The binder here covers a patch of strand and neighboring helix on a DUF493 domain-containing protein from Pseudomonadota. The strands offer mostly hydrophobic side chains, with polar and charged groups around them. The binder is a nanobody, numbered sequentially rather than by an antibody scheme.

Target: MVGPPSPLSFPTDYPVKVVGRPEDGFRARVHSIVLRHAPALDAERVTERPSANGKYVSISYVLVAESRAQIEALIAELQACDGVMMLL

Starting binder: QVQLQESGGGLVQPGGSLRLSCIASGRTSSIVAMGWFRQVPGKERTFVSGIKFKDDSTYYVNSVKGRFTISRDRAKNTVYLQMNSLKPEDTAVYYCAAQDRYEASAYWGQGTQVTVSS

Computed backbone of the complex, before any changes:
């Protein structure tokens, strides 16, 4: 490891915003992925905003991350999930 | 660590075309997706189109399907948005976004204005 690799000290709150198309079980798929990686996720820390055009949703999670490896595995699985357009 | 620079905006008549470019520089090897958002004054940024780098799959909001095409030049770290059949409702500032493999956050450009005069 050369230089500071990450500013995070674990455990830490880690915000994840998922932009995607809300069709064919999208919300359930994303939620299932997030819960597998962060099973202690508090339901109060999940919010959703539909777009003004109604053609996509933004689901925000504030999870407690325990390690960089957990974050990277979560991001990789969300990026591969059908309907996920981008993580913000 | 990653900088994005948009170009290609301008003033066009309805039915016209523009091609936006977004050049990524810096530590670009960790970028896994790029896309375009747009913003009208007084409203939040909204998704327009994206491309995932793993398989080049593309995504579009319904209002632009068939009119806009996203593509990339892998060698130049550049993503393009070809905008055809432009309408006054496409008038906005267009922002490029790049998603990092290791962070659930995006890098953003400064934006480029697109104006479609009626």
């Amino acid at each position: 490891m050369v230089g500071p690799p990450s500013p995070l000290s674990f455990p830490t709150d880690y915000p994840v915003k998922v932009v995607g198309r809300p069709e064919d079980g999208f919300r359930a798929r994303v939620h299932s992925i997030v819960l597998r990686h962060a099973p202690a996720l508090d339901a109060e820390r999940v919010t959703e905003r539909p777009s003004a055009n109604g053609k996509y949703v933004s689901i925000s999670y504030v999870l407690v991350a325990e390690s960089r490896a957990q974050i990277e595995a979560l991001i990789a699985e969300l990026q591969a999930c059908d309907g996920v357009m981008m993580l913000l | 660590q990653v900088q994005l620079q948009e170009s290609g905006g301008g003033l066009v008549q309805p039915g016209g075309s523009l091609r936006l470019s977004c050049i990524a520089s810096g530590r670009t090897s960790s970028i896994v997706a790029m896309g375009w958002f747009r913003q009208v004054p007084g409203k939040e940024r909204t998704f327009v189109s994206g491309i995932k780098f793993k398989d080049d799959s593309t995504y579009y909001v319904n209002s632009v399907k068939g009119r806009f095409t996203i593509s990339r030049d892998r060698a130049k770290n550049t993503v393009y948005l070809q905008m055809n059949s432009l309408k006054p409702e496409d008038t906005a500032v267009y922002y490029c976004a790049a998603q990092d493999r290791y962070e659930a956050s995006a890098y953003w450009g400064q934006g480029t204005q697109v104006t479609v005069s009626s």

At the outset, the binder's framework residues F37, F47 and W108 lie over the target's V19, Y56, M85, M86 and L88. CDR2 meets the target around M85, and CDR3 reaches its Y14, I75 and L87. Every structure and binding effect below is a prediction, and none of these binders has been made or tested. Each design changes the incumbent, the best binder so far, and is compared with it.

We begin with E103M and A104I in CDR3. E103 hydrogen-bonds to the target's Y14 and forms a salt bridge with its R68, while A104 packs against the target's Y14, V16 and I75. As modeled, the pair appears to impair binding severely. No reliable pose emerges. Lost polar contacts or crowding by the branched isoleucine could be responsible.

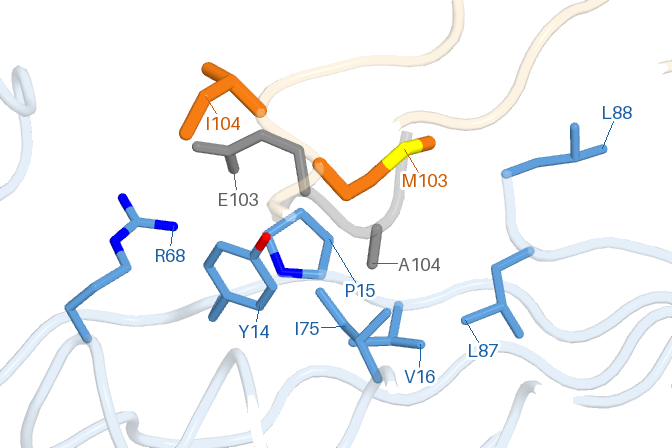
A104I and E103M, laid onto the earlier pose near the target's Y14, V16, R68 and I75, with old side chains gray, new ones orange and target residues blue. The close-ups each come from a single predicted structure, whose polar contacts are dashed; the text follows the consensus of the predictions, so the two can differ.

V32R changes a CDR1 valine that only grazes the target's Q79. Judged against the incumbent, this design's predicted hold is far looser. Its placement is uncertain, suggesting that the long, charged arginine is not accommodated in this particular binder.

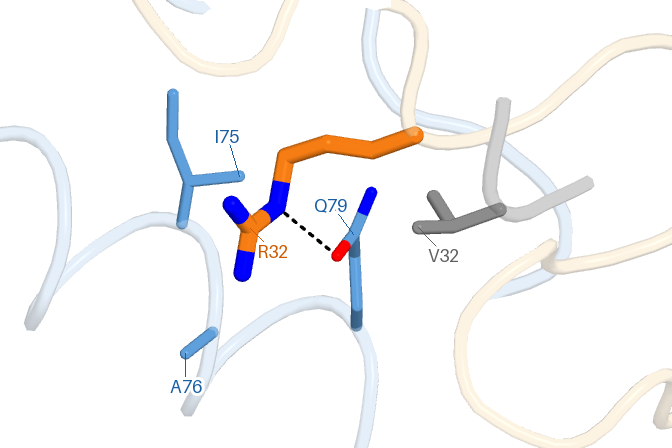
V32R near the target's I75, A76 and Q79.

Next come Q99S and A104I. In CDR3, Q99 packs on the target's L87 and hydrogen-bonds to its backbone, and A104 sits against the target's Y14, V16 and I75. If both are applied, binding is expected to drop sharply. The binder finds no settled position. Serine may be too short to reach L87, though the isoleucine is also a suspect.

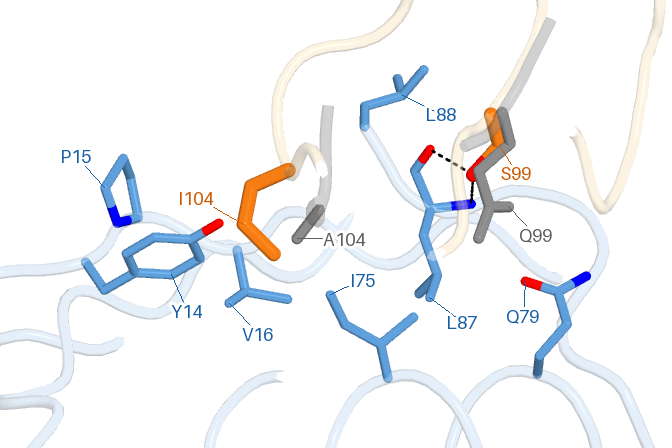
A104I and Q99S near the target's Y14, V16, I75 and L87.

A33R, K52R and Y102G span all three CDRs. A33 brushes the target's M86, K52 hydrogen-bonds to the target backbone at Q79 and V84, and Y102 packs on the target's E72. My guess from the computation is that the trio greatly weakens binding. With no dependable pose, we cannot separate added bulk from the loss of the aromatic ring.

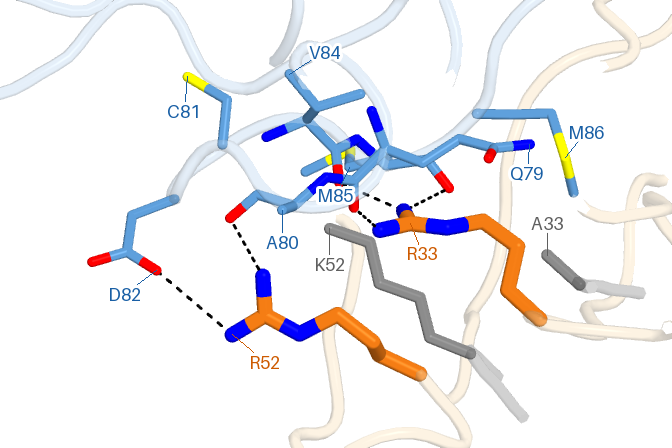
K52R and A33R near the target's Q79, V84, M85 and M86.

Consider M34H, K52Y and D100R. K52 makes those same backbone bonds, while M34 in CDR1 lightly meets the target's M86, and D100 in CDR3 its I75 and Q79. This design's affinity is estimated to be far below the incumbent's. No clear complex forms in the model. Tyrosine may be unable to replace lysine's bonds to backbone carbonyls, but the other changes could matter as much.

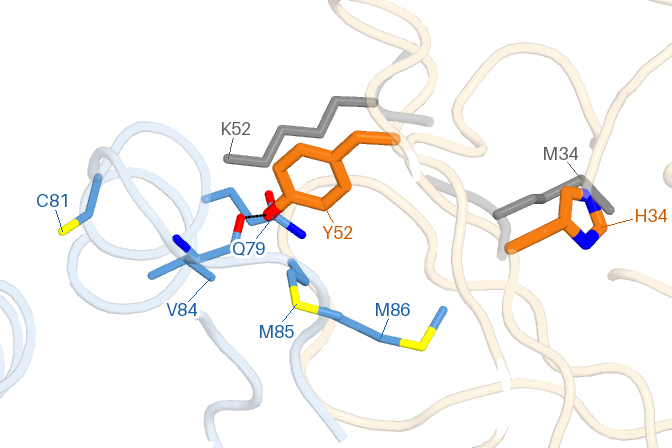
K52Y and M34H near the target's Q79, V84, M85 and M86.

A104L and S105R alter the alanine against the target's Y14 and I75 and a CDR3 serine that skims its L87 and L88. In the prediction, the changes seem to hurt badly. The pose is unresolved. Leucine may fit poorly, or arginine may bring an unpaired charge to a hydrophobic spot.

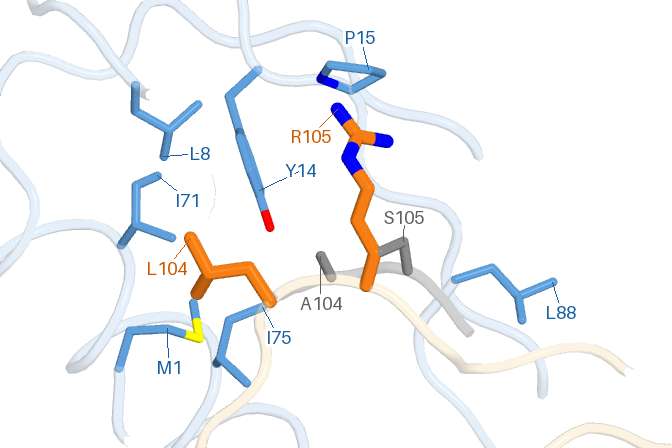
A104L and S105R near the target's Y14, P15, I75 and L88.

A97L enlarges an alanine at the base of CDR3, in faint contact with the target's M86. Modeled alone, it appears to impair binding heavily. No convincing docking remains. Leucine suits methionine chemically, so lack of room is the likelier explanation.

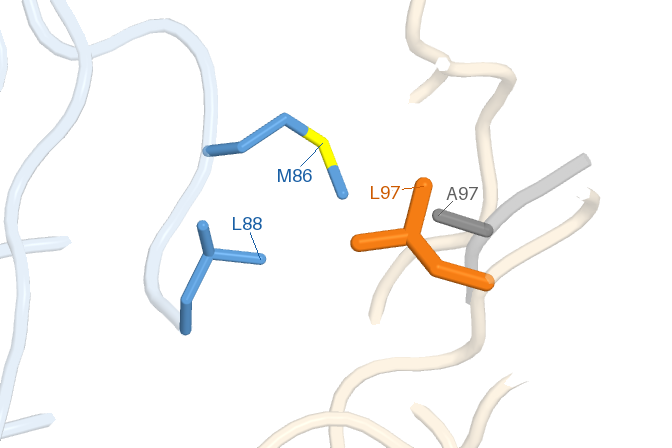
A97L near the target's M86 and L88.

Now take Y59N, Y102D and S105T. Y59 in CDR2 packs on the target's M85, Y102 rests on its E72, and S105 is at the fringe of its L87 and L88. Against the incumbent, the computed hold is much looser. The model cannot place this binder with assurance. Asparagine may give up hydrophobic packing, and aspartate may be repelled by E72.

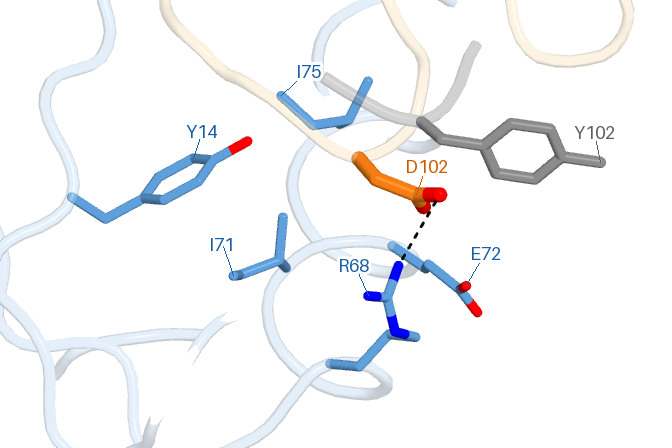
Y102D near the target's R68, I71, E72 and I75.

Y59L changes only the tyrosine on the target's M85. With this applied, binding is predicted to go up. L59 keeps M85 and adds packing on the target's G20, R21 and Y56. The binder's T58 gains a backbone hydrogen bond to R21, although its F37 and F47 lose some contacts. A compact hydrophobic side chain probably lets CDR2 settle closer. This design becomes the incumbent.

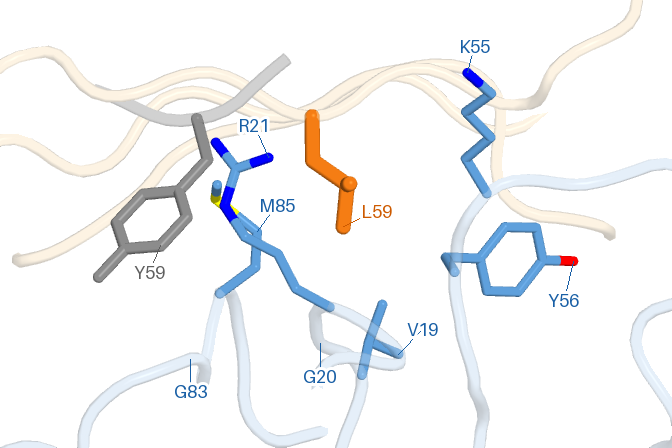
Y59L near the target's G20, R21, Y56 and M85.

I51S and Y102F follow. I51 in CDR2 hardly reaches the target's M85, and Y102 now only grazes its I75. My guess from the model is that binding is essentially unchanged. Both replacements stay marginal, so neither the isoleucine's bulk nor the tyrosine's hydroxyl seems important. The incumbent stays.

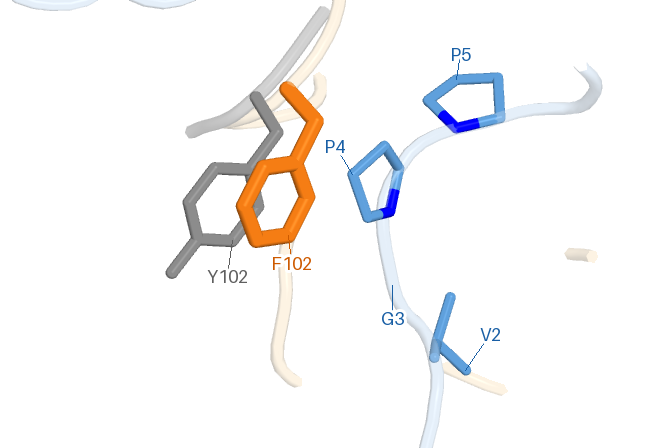
Y102F with the target's V2, G3, P4 and P5.

L59Q and S105G change the leucine against the target's G20, R21, Y56 and M85, and the serine beside its L88. Affinity is estimated to fall far below the incumbent's. There is no trustworthy pose. As with asparagine earlier, a polar amide may suit position 59 poorly, though glycine could also loosen CDR3.

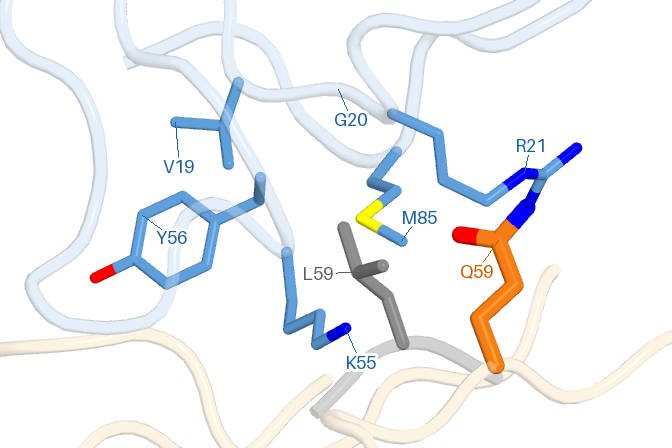
L59Q near the target's G20, R21, Y56 and M85.

D100L and A106P both lie in CDR3. D100 now hydrogen-bonds through its backbone to the target's Q79, and A106 just reaches the target's L88. The pair seems to help predicted binding. L100 keeps the backbone bond and P106 packs on L88. The binder's F37 and F47 regain the target's M86 and M85, while its E103 loses the bonds to Y14 and R68. Proline may brace the loop against the hydrophobic strand, but the credit cannot be divided. Both changes are carried forward.

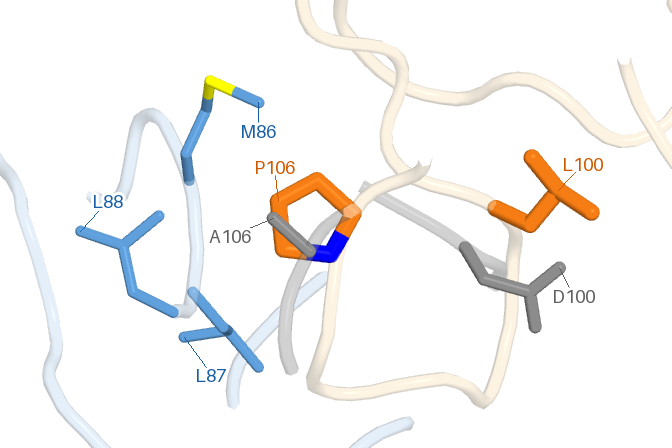
A106P and D100L near the target's M86, L87 and L88.

The next design combines V32R, R101Q and A104Q. V32 and CDR3's R101 sit at the edge of the target's Q79, while A104 packs on its Y14 and I75 and shares a backbone hydrogen bond with its L88. As modeled, the set appears to enhance binding. R32 packs on Q79 and hydrogen-bonds to the target backbone at Q79, V84 and M85, while the binder's K52 gives up its Q79 bond. Q104 retains the packing and bonds to the target's Y14 and the backbone of P15 and L88. Q101 stays peripheral.

V32R alone fared badly earlier, so its effect probably depends on the surrounding changes. Glutamine's fit at 104 also suggests that size alone does not explain the isoleucine and leucine designs; this site may prefer an unbranched stem with a polar tip. All three changes enter the incumbent.

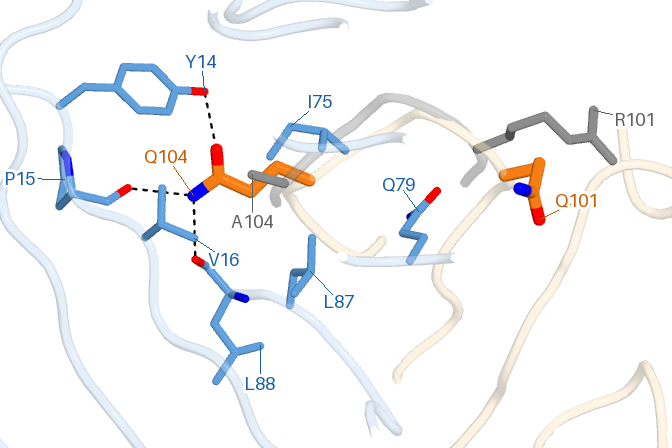
A104Q and R101Q near the target's Y14, P15, Q79 and L88.

S105Q and P106L change a serine now without lasting contact and a proline that packs on the target's M86 and L88. The predicted hold is neither firmer nor looser than the incumbent's. Q105 finds no partner, and L106 keeps L88 but loses M86. The binder's Q104 picks up the target's L87, perhaps compensating. Neither change is kept.

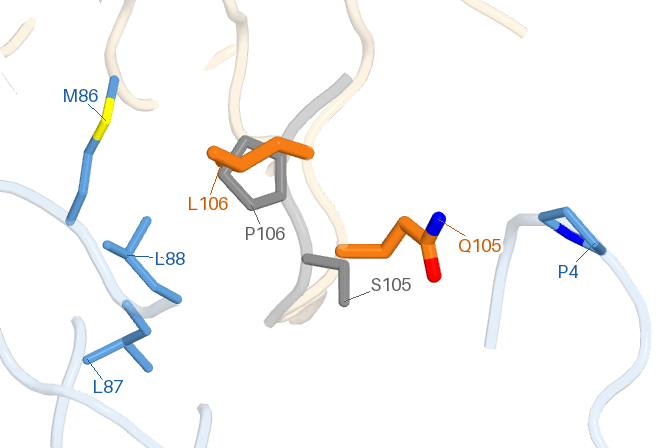
P106L and S105Q near the target's M86, L87 and L88.

Turn to I51T, S57L and Q99K. I51 and S57 in CDR2 brush the target's M85. Q99 now packs on the target's M86 and L87 and hydrogen-bonds to its Q79 and the L87 backbone. If these are applied, binding is expected to go down steeply. No firm pose is found. Lysine cannot both donate and accept hydrogen bonds as glutamine does, a plausible cause that this design does not isolate.

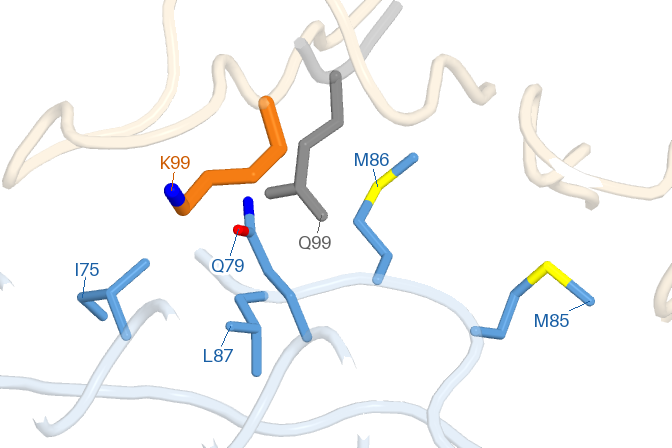
Q99K near the target's Q79, M86 and L87.

S29F and P106L change a CDR1 serine away from the interface and the proline on the target's M86 and L88. My computed guess is that they leave binding about where it was. F29 makes no steady contact, and L106 again packs on L88. Position 106 seems to accept either hydrophobic residue, and the incumbent stands.

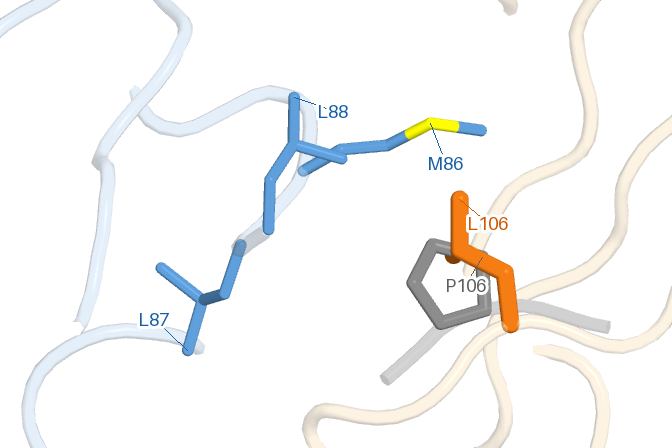
P106L near the target's M86, L87 and L88.

R32V and L59Y restore starting residues, and Q99R accompanies them. R32 bonds to the target backbone at Q79, V84 and M85, L59 packs around the target's Y56 and M85, and Q99 links its Q79 and L87. Estimated affinity is much lower than the incumbent's. The binding mode becomes indeterminate. Three well-connected residues go at once, so any could be responsible.

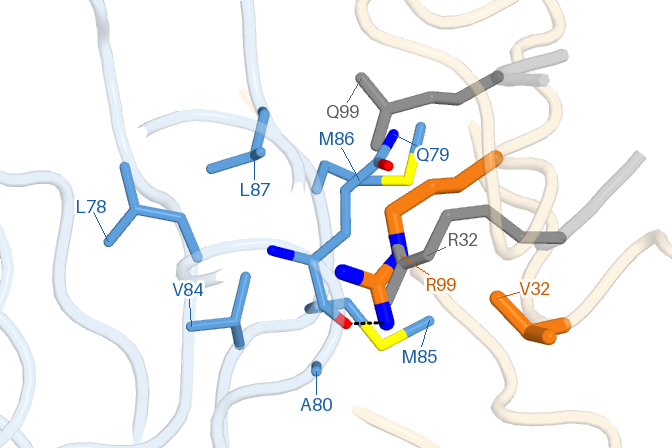
Q99R and R32V near the target's Q79, V84, M85 and L87.

A33N changes the CDR1 alanine that lightly touches the target's M85 and M86. The change seems to hurt predicted binding. N33 gains a hydrogen bond to the M85 backbone, but the binder's R32 loses its hold on the target's Q79 and V84. The new bond apparently comes at the cost of displacing a better-connected neighbor.

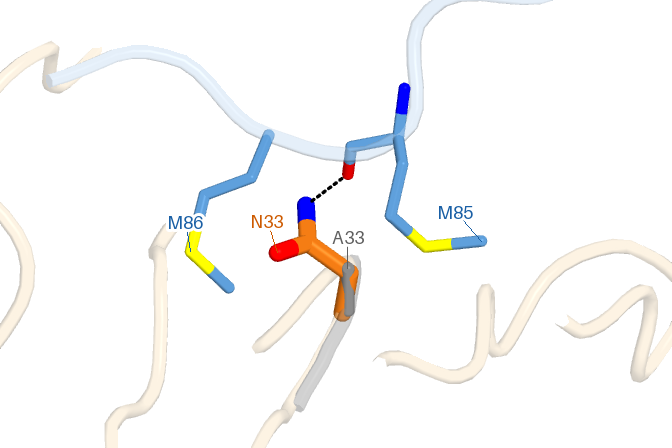
A33N near the target's M85 and M86.

The best design overall carries V32R, Y59L, D100L, R101Q, A104Q and A106P. It has a well-defined modeled interface and is predicted to bind far better than the start.

Final binder: QVQLQESGGGLVQPGGSLRLSCIASGRTSSIRAMGWFRQVPGKERTFVSGIKFKDDSTLYVNSVKGRFTISRDRAKNTVYLQMNSLKPEDTAVYYCAAQLQYEQSPYWGQGTQVTVSS

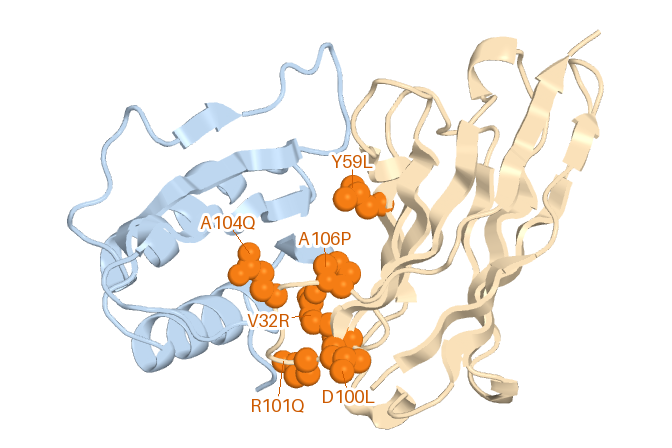
The final complex, with the target pale blue, the binder pale orange and side chains that differ from the start as orange spheres.

The predictions favor hydrophobic cover for the target's V19, Y56, M85, M86 and L88. The binder supplies it with F37 and F47, leucine at 59, and proline or leucine at 106. They also favor long side chains with polar tips that reach exposed target backbone: glutamine at 99 for L87, glutamine at 104 for P15 and L88, and, in the later setting, arginine at 32 for Q79, V84 and M85. The target's Q79 additionally anchors the CDR3 backbone.

The predictions argue against enlarging the binder's alanines at 33 and 97. More tentatively, since these changes never came alone, they disfavor polar amides at 59, isoleucine or leucine at 104, and replacing Q99 or K52. The peripheral changes tried at 29, and at 105 in the later setting, offer no predicted gain.